User: The target is a DUF2007 domain-containing protein from Planococcaceae.

Target sequence, possibly a single domain: MLFSKHKCLIYTAFGNEKYYRVVNKLIEYGVSYETVSISRPSLNVNFARNNTTQYDIYVKEEDKHKAQQVIHV

Starting nanobody, numbered sequentially along the chain: EVQLVESGGGQVETGGSLRLSCQASGSISSVEAYAWFRQRPGKEREFVATIFVPEGVTTYGSSVKGRFTISRDNAKSTVYLQMNSLKPEDTAVYYCYAAMSGSSSWGQGTQVTVSS

Backbone model:
Amino acid sequence: MLFSKHKCLIYTAFGNEKYYRVVNKLIEYGVSYETVSISRPSLNVNFARNNTTQYDIYVKEEDKHKAQQVIHV
Amino acid sequence: EVQLVESGGGQVETGGSLRLSCQASGSISSVEAYAWFRQRPGKEREFVATIFVPEGVTTYGSSVKGRFTISRDNAKSTVYLQMNSLKPEDTAVYYCYAAMSGSSSWGQGTQVTVSS
């Protein structure tokens, strides 16, 4: 999948809880976002541990400053 | 593409209640969250509430917390906003919003008017 021109990576979240918190701030302030999900194998087979999904969160370049402001409180 | 249609707006007295509905159609399996926004006369559009699809986690704007409840009926693809203890400052056009990765959709809006 090709990323659209003029989009900026603003946050990388590990796990769903952090992802929802960040995306909720973007939604709350009306900022459209695009997400790329990456499931990285981090499982140690000797421990009961789930893979942690990496979410790279992009916004349009014009929204970069607003997005950075709202997600960093 | 996701289409959203709001209904349930109208006029109500201070202290009254209304329930807004938002019917979603189209590629709704891609929706991550639904939200309600409102635009009060002469004001910018402001956030009211969000509900996340898989887990049903909800959040609310400070001005409506404790009075409004967002909920969703998966079987009917419908999102609701229960508005209780209404005040004149709640008078606004209310918009349904759907968030998806890389896109979003807005409804047409429904007018809520709270009289003294």

Expert: All structures and outcomes discussed here are a model's predictions, plausible but untested by experiment.

User: What does Ser101→Asp do in the binder's CDR3?

Expert: It is predicted to impair binding. Ser101 hydrogen-bonds to the backbone of target Thr35, whereas Asp101 forms a salt bridge with target Arg49, and the nanobody docks differently. The new charge pair apparently does not make up for leaving the original arrangement. The starting design remains the reference, the design each change is made on and compared with.

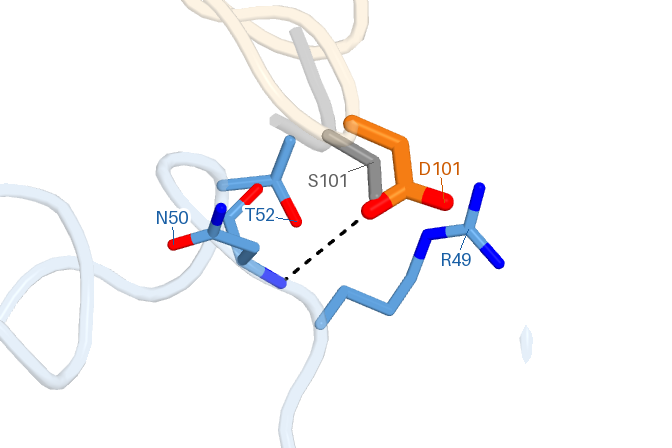
Ser101→Asp near target Arg49, Asn50 and Thr52, with the old binder laid onto the new pose, the old side chain gray, the new one orange and target residues blue. The close-ups each come from a single predicted structure, whose polar contacts are dashed; the text follows the consensus of the predictions, so the two can differ.

User: What about Glu32→Phe in CDR1?

Expert: This change is predicted to be severely damaging. Glu32 hydrogen-bonds to target Tyr19 and Tyr33, and with phenylalanine there the nanobody cannot be placed reliably. A bulky ring with no polar atoms is probably a poor partner for the tyrosine hydroxyls.

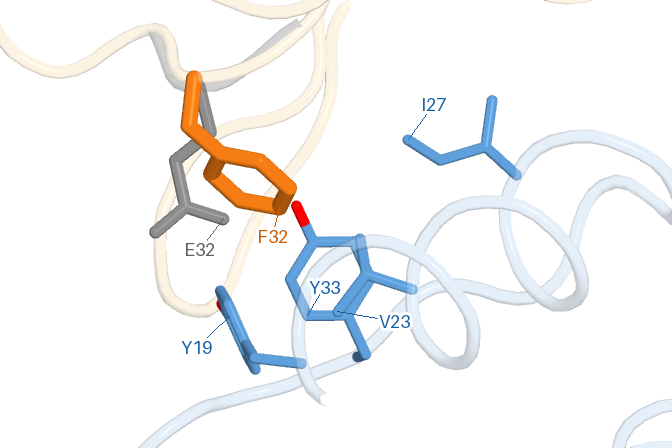
Glu32→Phe laid onto the earlier pose, with target Tyr19, Val23, Ile27 and Tyr33.

User: How does Ala99→Leu in CDR3 fare?

Expert: Leucine is predicted to be deleterious. The methyl group of Ala99 rests against target Ile27 and Tyr33, while the variant has no dependable docking. Leucine is also hydrophobic, so the likely problem is its size.

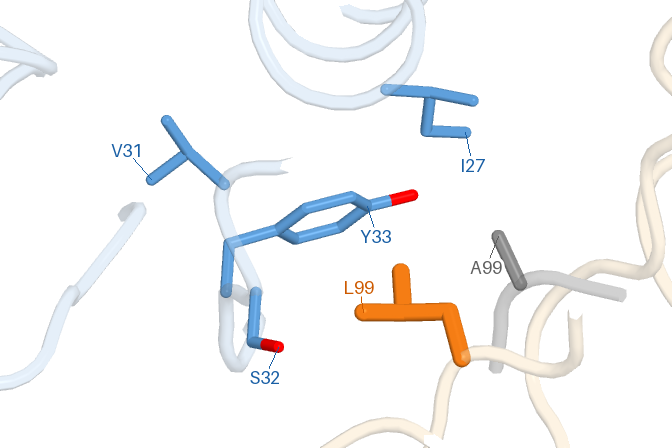
Ala99→Leu with target Ile27, Val31, Ser32 and Tyr33.

User: And Glu32→Asp?

Expert: That is predicted to boost binding, and it becomes the reference. Aspartate keeps the hydrogen bonds to target Tyr19 and Tyr33 and also packs against Tyr19. Elsewhere, the binder's framework Phe37 shifts from target Glu28 to Ile27, and binder Glu55 gains a hydrogen bond to target Asn16. The shorter side chain may present the same carboxylate with less flexibility and allow a closer fit.

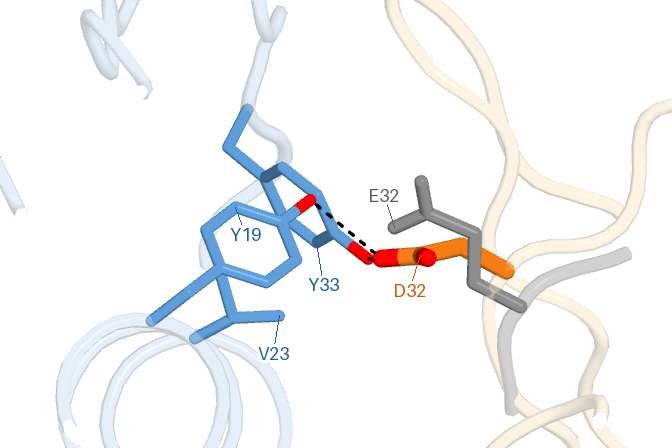
Glu32→Asp with target Tyr19, Val23 and Tyr33.

User: What happens with Val57→Pro in CDR2?

Expert: The step is predicted to be beneficial, so Pro57 joins Asp32 in the reference. Both valine and proline lie against target Tyr20, while binder Glu55 loses its contacts with target Asn16 and Tyr20. Proline restricts the backbone and may suit the loop in this design, but the contacts do not explain the gain.

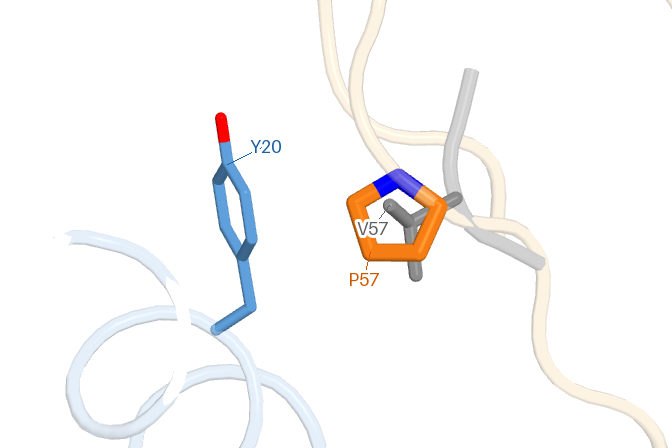
Val57→Pro beside target Tyr20.

User: What does Ala99→Trp do?

Expert: It is predicted to diminish binding sharply. Alanine fits against target Ile27 and Tyr33, but the large indole leaves the model without a credible complex. Together with the leucine result, this suggests there is room here for only a small side chain. Ala99 stays.

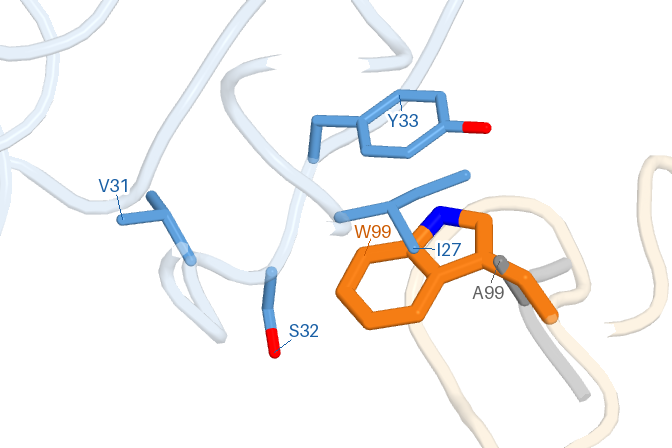
Ala99→Trp with target Ile27, Val31, Ser32 and Tyr33.

User: How about Ser101→Val?

Expert: Valine is predicted to be harmful and is not kept. It touches target Glu34, but lacks the hydroxyl that serine can offer to the backbone of target Thr35, and that hydrogen bond disappears. The added packing seems a poor exchange for it.

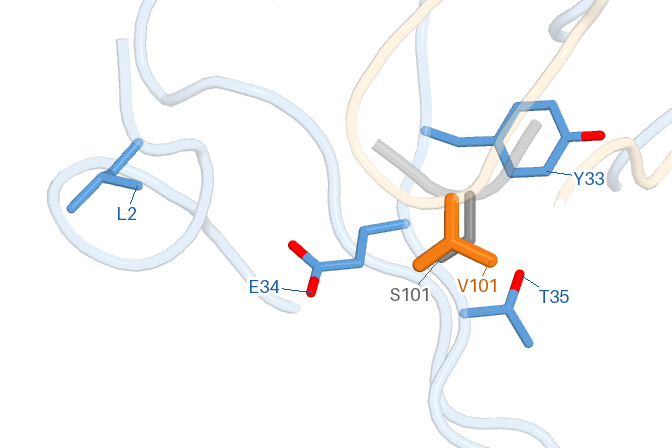
Ser101→Val with target Leu2, Tyr33, Glu34 and Thr35.

User: And Ser101→Asn at the same position?

Expert: This one is predicted to be neutral, so the reference keeps serine. Asparagine touches target Glu34, as valine does, yet preserves the hydrogen bond to the backbone of Thr35. The comparison points to that bond as the thing that matters here.

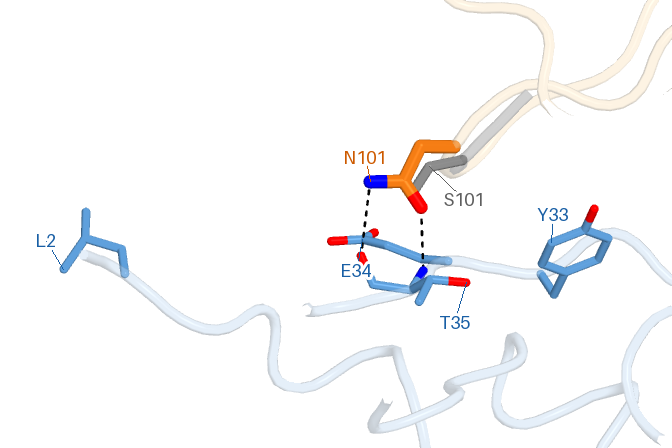
Ser101→Asn with target Leu2, Tyr33, Glu34 and Thr35.

User: What comes of Gly102→Pro, one residue further along CDR3?

Expert: Proline here is predicted to impair binding. Gly102 makes a main-chain hydrogen bond with the backbone of target Tyr33. Pro102 instead leans on target Glu34, and binder Phe37 loses contact with target Ile27. Proline has no amide hydrogen and allows few backbone shapes, either of which could break the pairing. Glycine is retained.

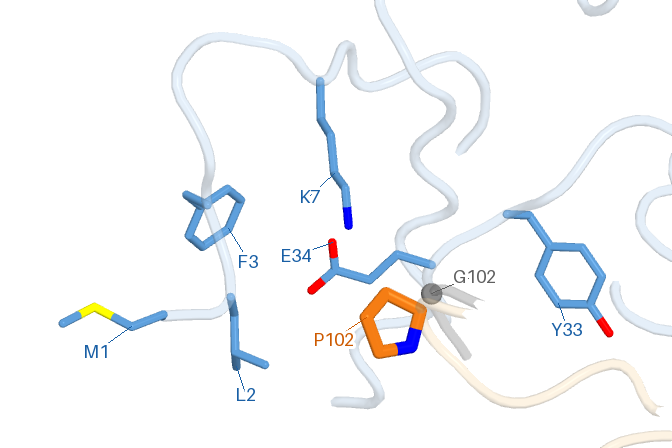
Gly102→Pro with target residues including Leu2, Phe3, Tyr33 and Glu34.

User: What about Thr59→Tyr in CDR2?

Expert: It is predicted to improve binding, and Tyr59 enters the reference alongside Asp32 and Pro57. Before the change, Thr59 packs only against target Asn24. Tyrosine keeps that contact and also reaches Tyr20, a turn away on the same target helix. Covering more of this helical face is the likely benefit.

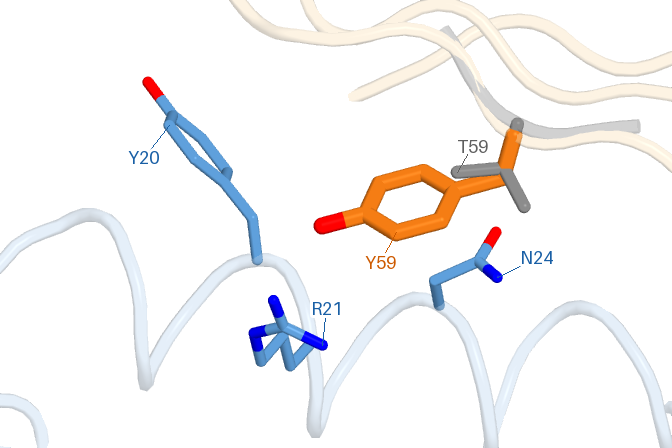
Thr59→Tyr with target Tyr20, Arg21 and Asn24.

User: How does Val53→Thr, also in CDR2, turn out?

Expert: The change is predicted to be harmless, but it brings no gain and is not adopted. Neither residue makes lasting contact with the target, so swapping a methyl for a hydroxyl probably leaves the interface alone.

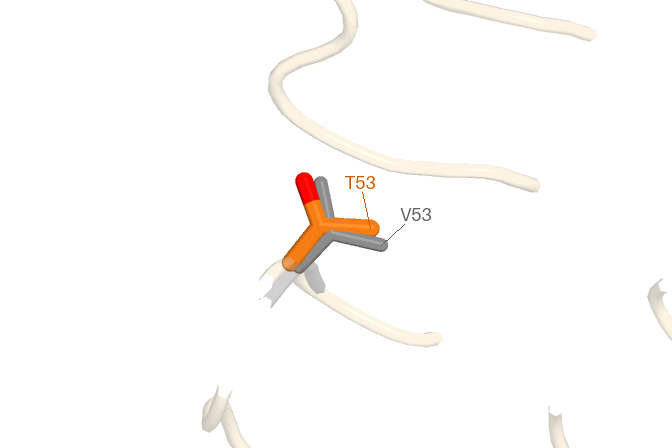
Val53→Thr, with no target residue close enough to be drawn.

User: And Ile28→Thr in CDR1?

Expert: It is predicted to be neutral, leaving the reference as it is. Neither isoleucine nor the smaller, more polar threonine engages the target steadily. Belonging to a CDR does not by itself put a residue in the interface.

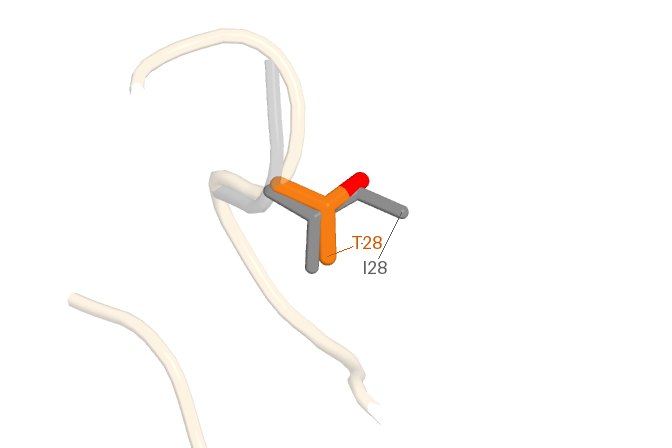
Ile28→Thr, with no target residue near enough to show.

User: What does Ser104→Gly do in CDR3?

Expert: Glycine is predicted to be tolerated, with no advantage, so serine stays. Ser104 only grazes target Ser32, and glycine has no consistent contact. So light a touch appears to contribute little.

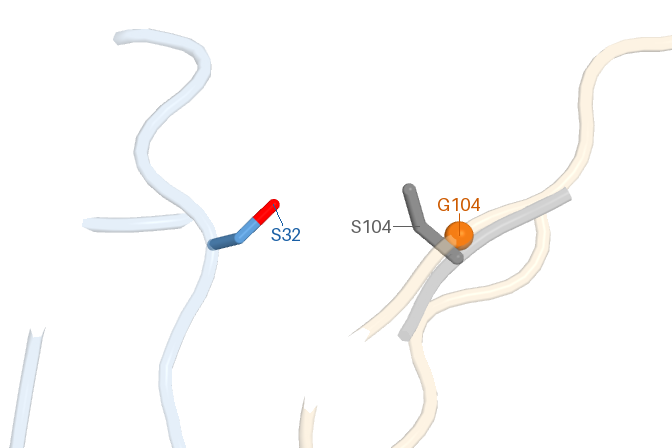
Ser104→Gly near target Ser32.

User: What happens with Pro57→Val, which restores the starting residue?

Expert: The reversal is predicted to be neutral, and the reference keeps proline. Either residue sits against target Tyr20. With valine, binder Glu55 regains its contact with Tyr20, and binder Tyr59 adds a hydrogen bond to the backbone of target Arg21. These may offset whatever proline offers. Its earlier advantage arises with Thr59 in place, so the value of a change can depend on its neighbors.

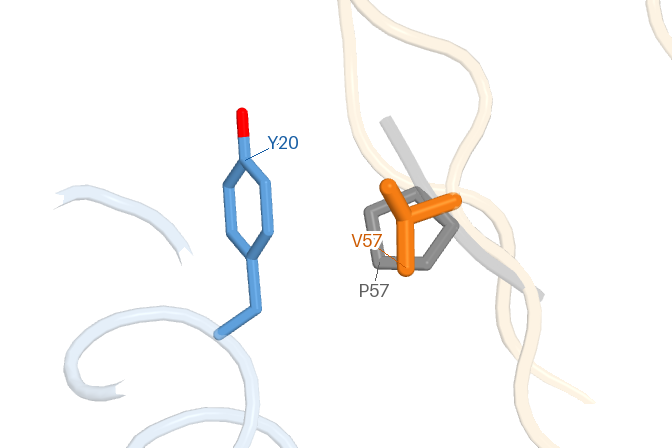
Pro57→Val beside target Tyr20.

User: How does Ser101→Asn fare now that Tyr59 is present?

Expert: Once again it is predicted to be tolerated without a gain, and it is not carried forward. Asparagine holds the hydrogen bond to the backbone of target Thr35 and adds contact with Glu34, while binder Asp32 loses its packing against target Tyr19. Both small, uncharged polar residues seem able to serve here.

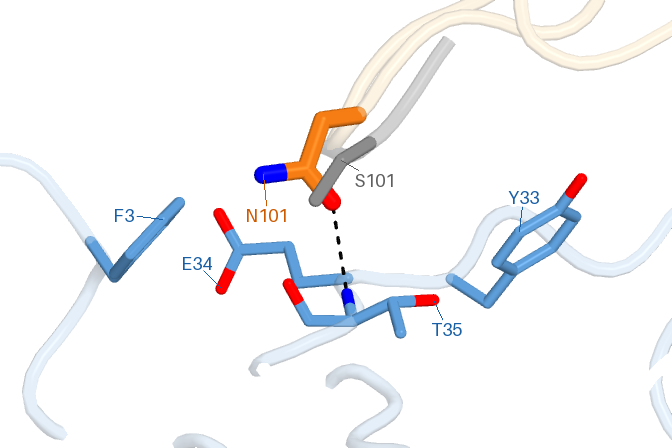
Ser101→Asn with target Phe3, Tyr33, Glu34 and Thr35.

User: What about Thr50→Tyr in CDR2?

Expert: This step is predicted to be highly deleterious, so Thr50 remains. In the reference it hydrogen-bonds to target Asn24, whereas the tyrosine variant finds no convincing placement. The ring probably crowds the target helix. The same substitution that extends the interface at position 59 seems to have no room here.

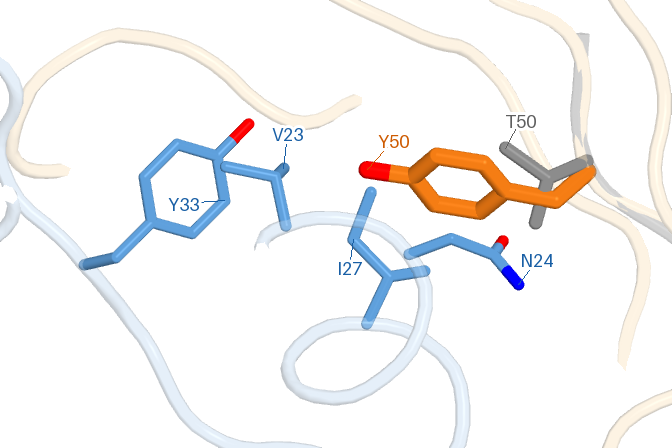
Thr50→Tyr laid onto the earlier pose, with target Val23, Asn24, Ile27 and Tyr33.

User: What is the effect of Phe52→Gln in CDR2?

Expert: It is predicted to diminish binding and is set aside. Phe52 spreads across Tyr20, Val23, Asn24 and Ile27 of the target helix. Glutamine still touches Tyr20 and hydrogen-bonds to Asn24, but gives up Val23 and Ile27. Binder Asp32 also loses its hold on target Tyr19 and Tyr33, although binder Tyr59 gains a hydrogen bond to target Glu28. The new polar contacts apparently cannot replace a ring that covers hydrophobic surface and may help position CDR1 against the target.

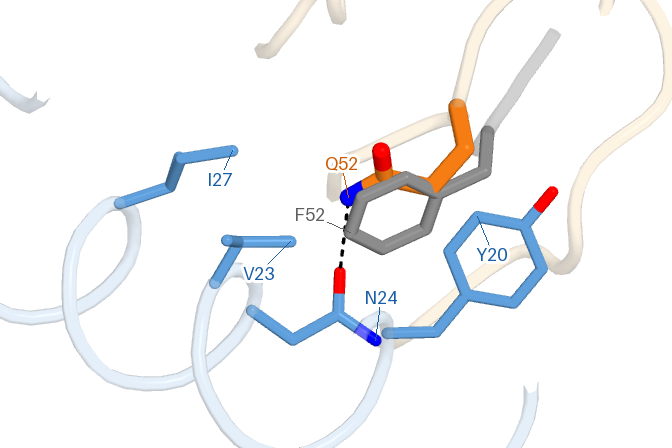
Phe52→Gln with target Tyr20, Val23, Asn24 and Ile27.

User: And Phe52→Tyr?

Expert: Tyrosine is predicted to be harmful too, so Phe52 stays. The ring still meets target Tyr20, Val23, Asn24 and Ile27, and it adds hydrogen bonds to Asn24, including its backbone. The contacts alone do not account for the result. One possibility is that burying the hydroxyl costs more than those bonds return.

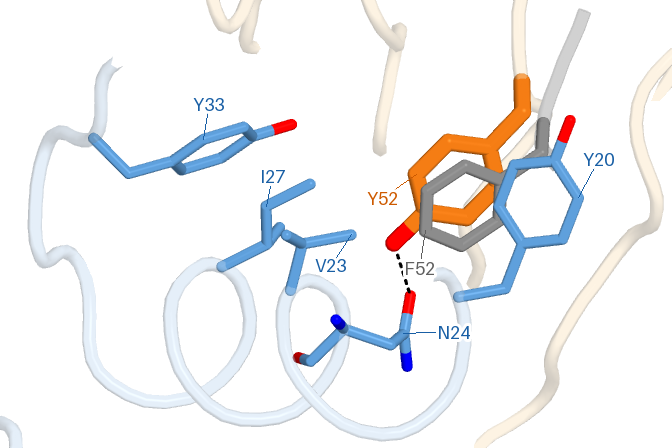
Phe52→Tyr with target Tyr20, Val23, Asn24, Ile27 and Tyr33.

User: Which design comes out best overall?

Expert: It is Glu32→Asp/Val57→Pro/Thr59→Tyr, which is predicted to improve binding greatly over the start and has a confidently modelled interface.

Its sequence is: EVQLVESGGGQVETGGSLRLSCQASGSISSVDAYAWFRQRPGKEREFVATIFVPEGPTYYGSSVKGRFTISRDNAKSTVYLQMNSLKPEDTAVYYCYAAMSGSSSWGQGTQVTVSS

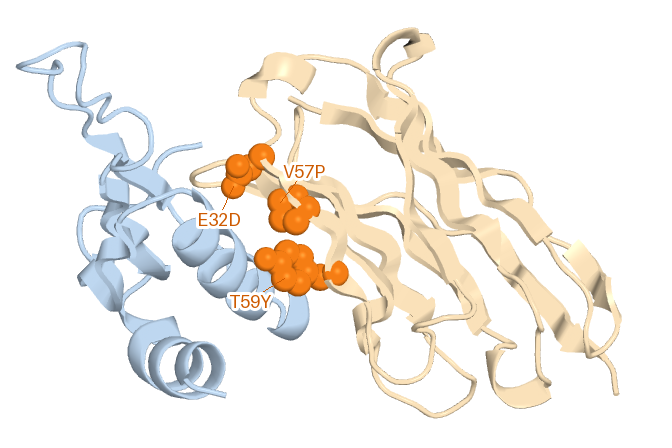
The whole final complex, with the target pale blue, the binder pale orange and the side chains of Glu32→Asp/Val57→Pro/Thr59→Tyr as orange spheres.

User: What does this target want from a binder?

Expert: The predictions favor aromatic and hydrophobic cover along the target helix from Tyr20 to Glu28. Binder Phe52 is central, with Tyr59 extending over target Tyr20 and Asn24. Binder Phe37 and Tyr97 meet target Ile27, and binder Phe47 meets target Glu28, though no step tests those positions. Once Tyr59 is present, proline and valine do about equally well at binder position 57.

Around that patch, the predictions favor compact side chains on the binder: aspartate at 32 for target Tyr19 and Tyr33, threonine at 50 for target Asn24, and alanine at 99 against target Ile27 and Tyr33. CDR3 also bonds to the target's backbone, with serine or asparagine at 101 reaching Thr35 and glycine at 102 pairing with Tyr33.

They disfavor bulky residues at binder positions 32, 50 and 99, glutamine or tyrosine at 52, aspartate or valine at 101, and proline at 102. An added hydrogen bond or salt bridge is no guarantee of better predicted binding, and the changes that help preserve the packing and hydrogen bonds their position already makes.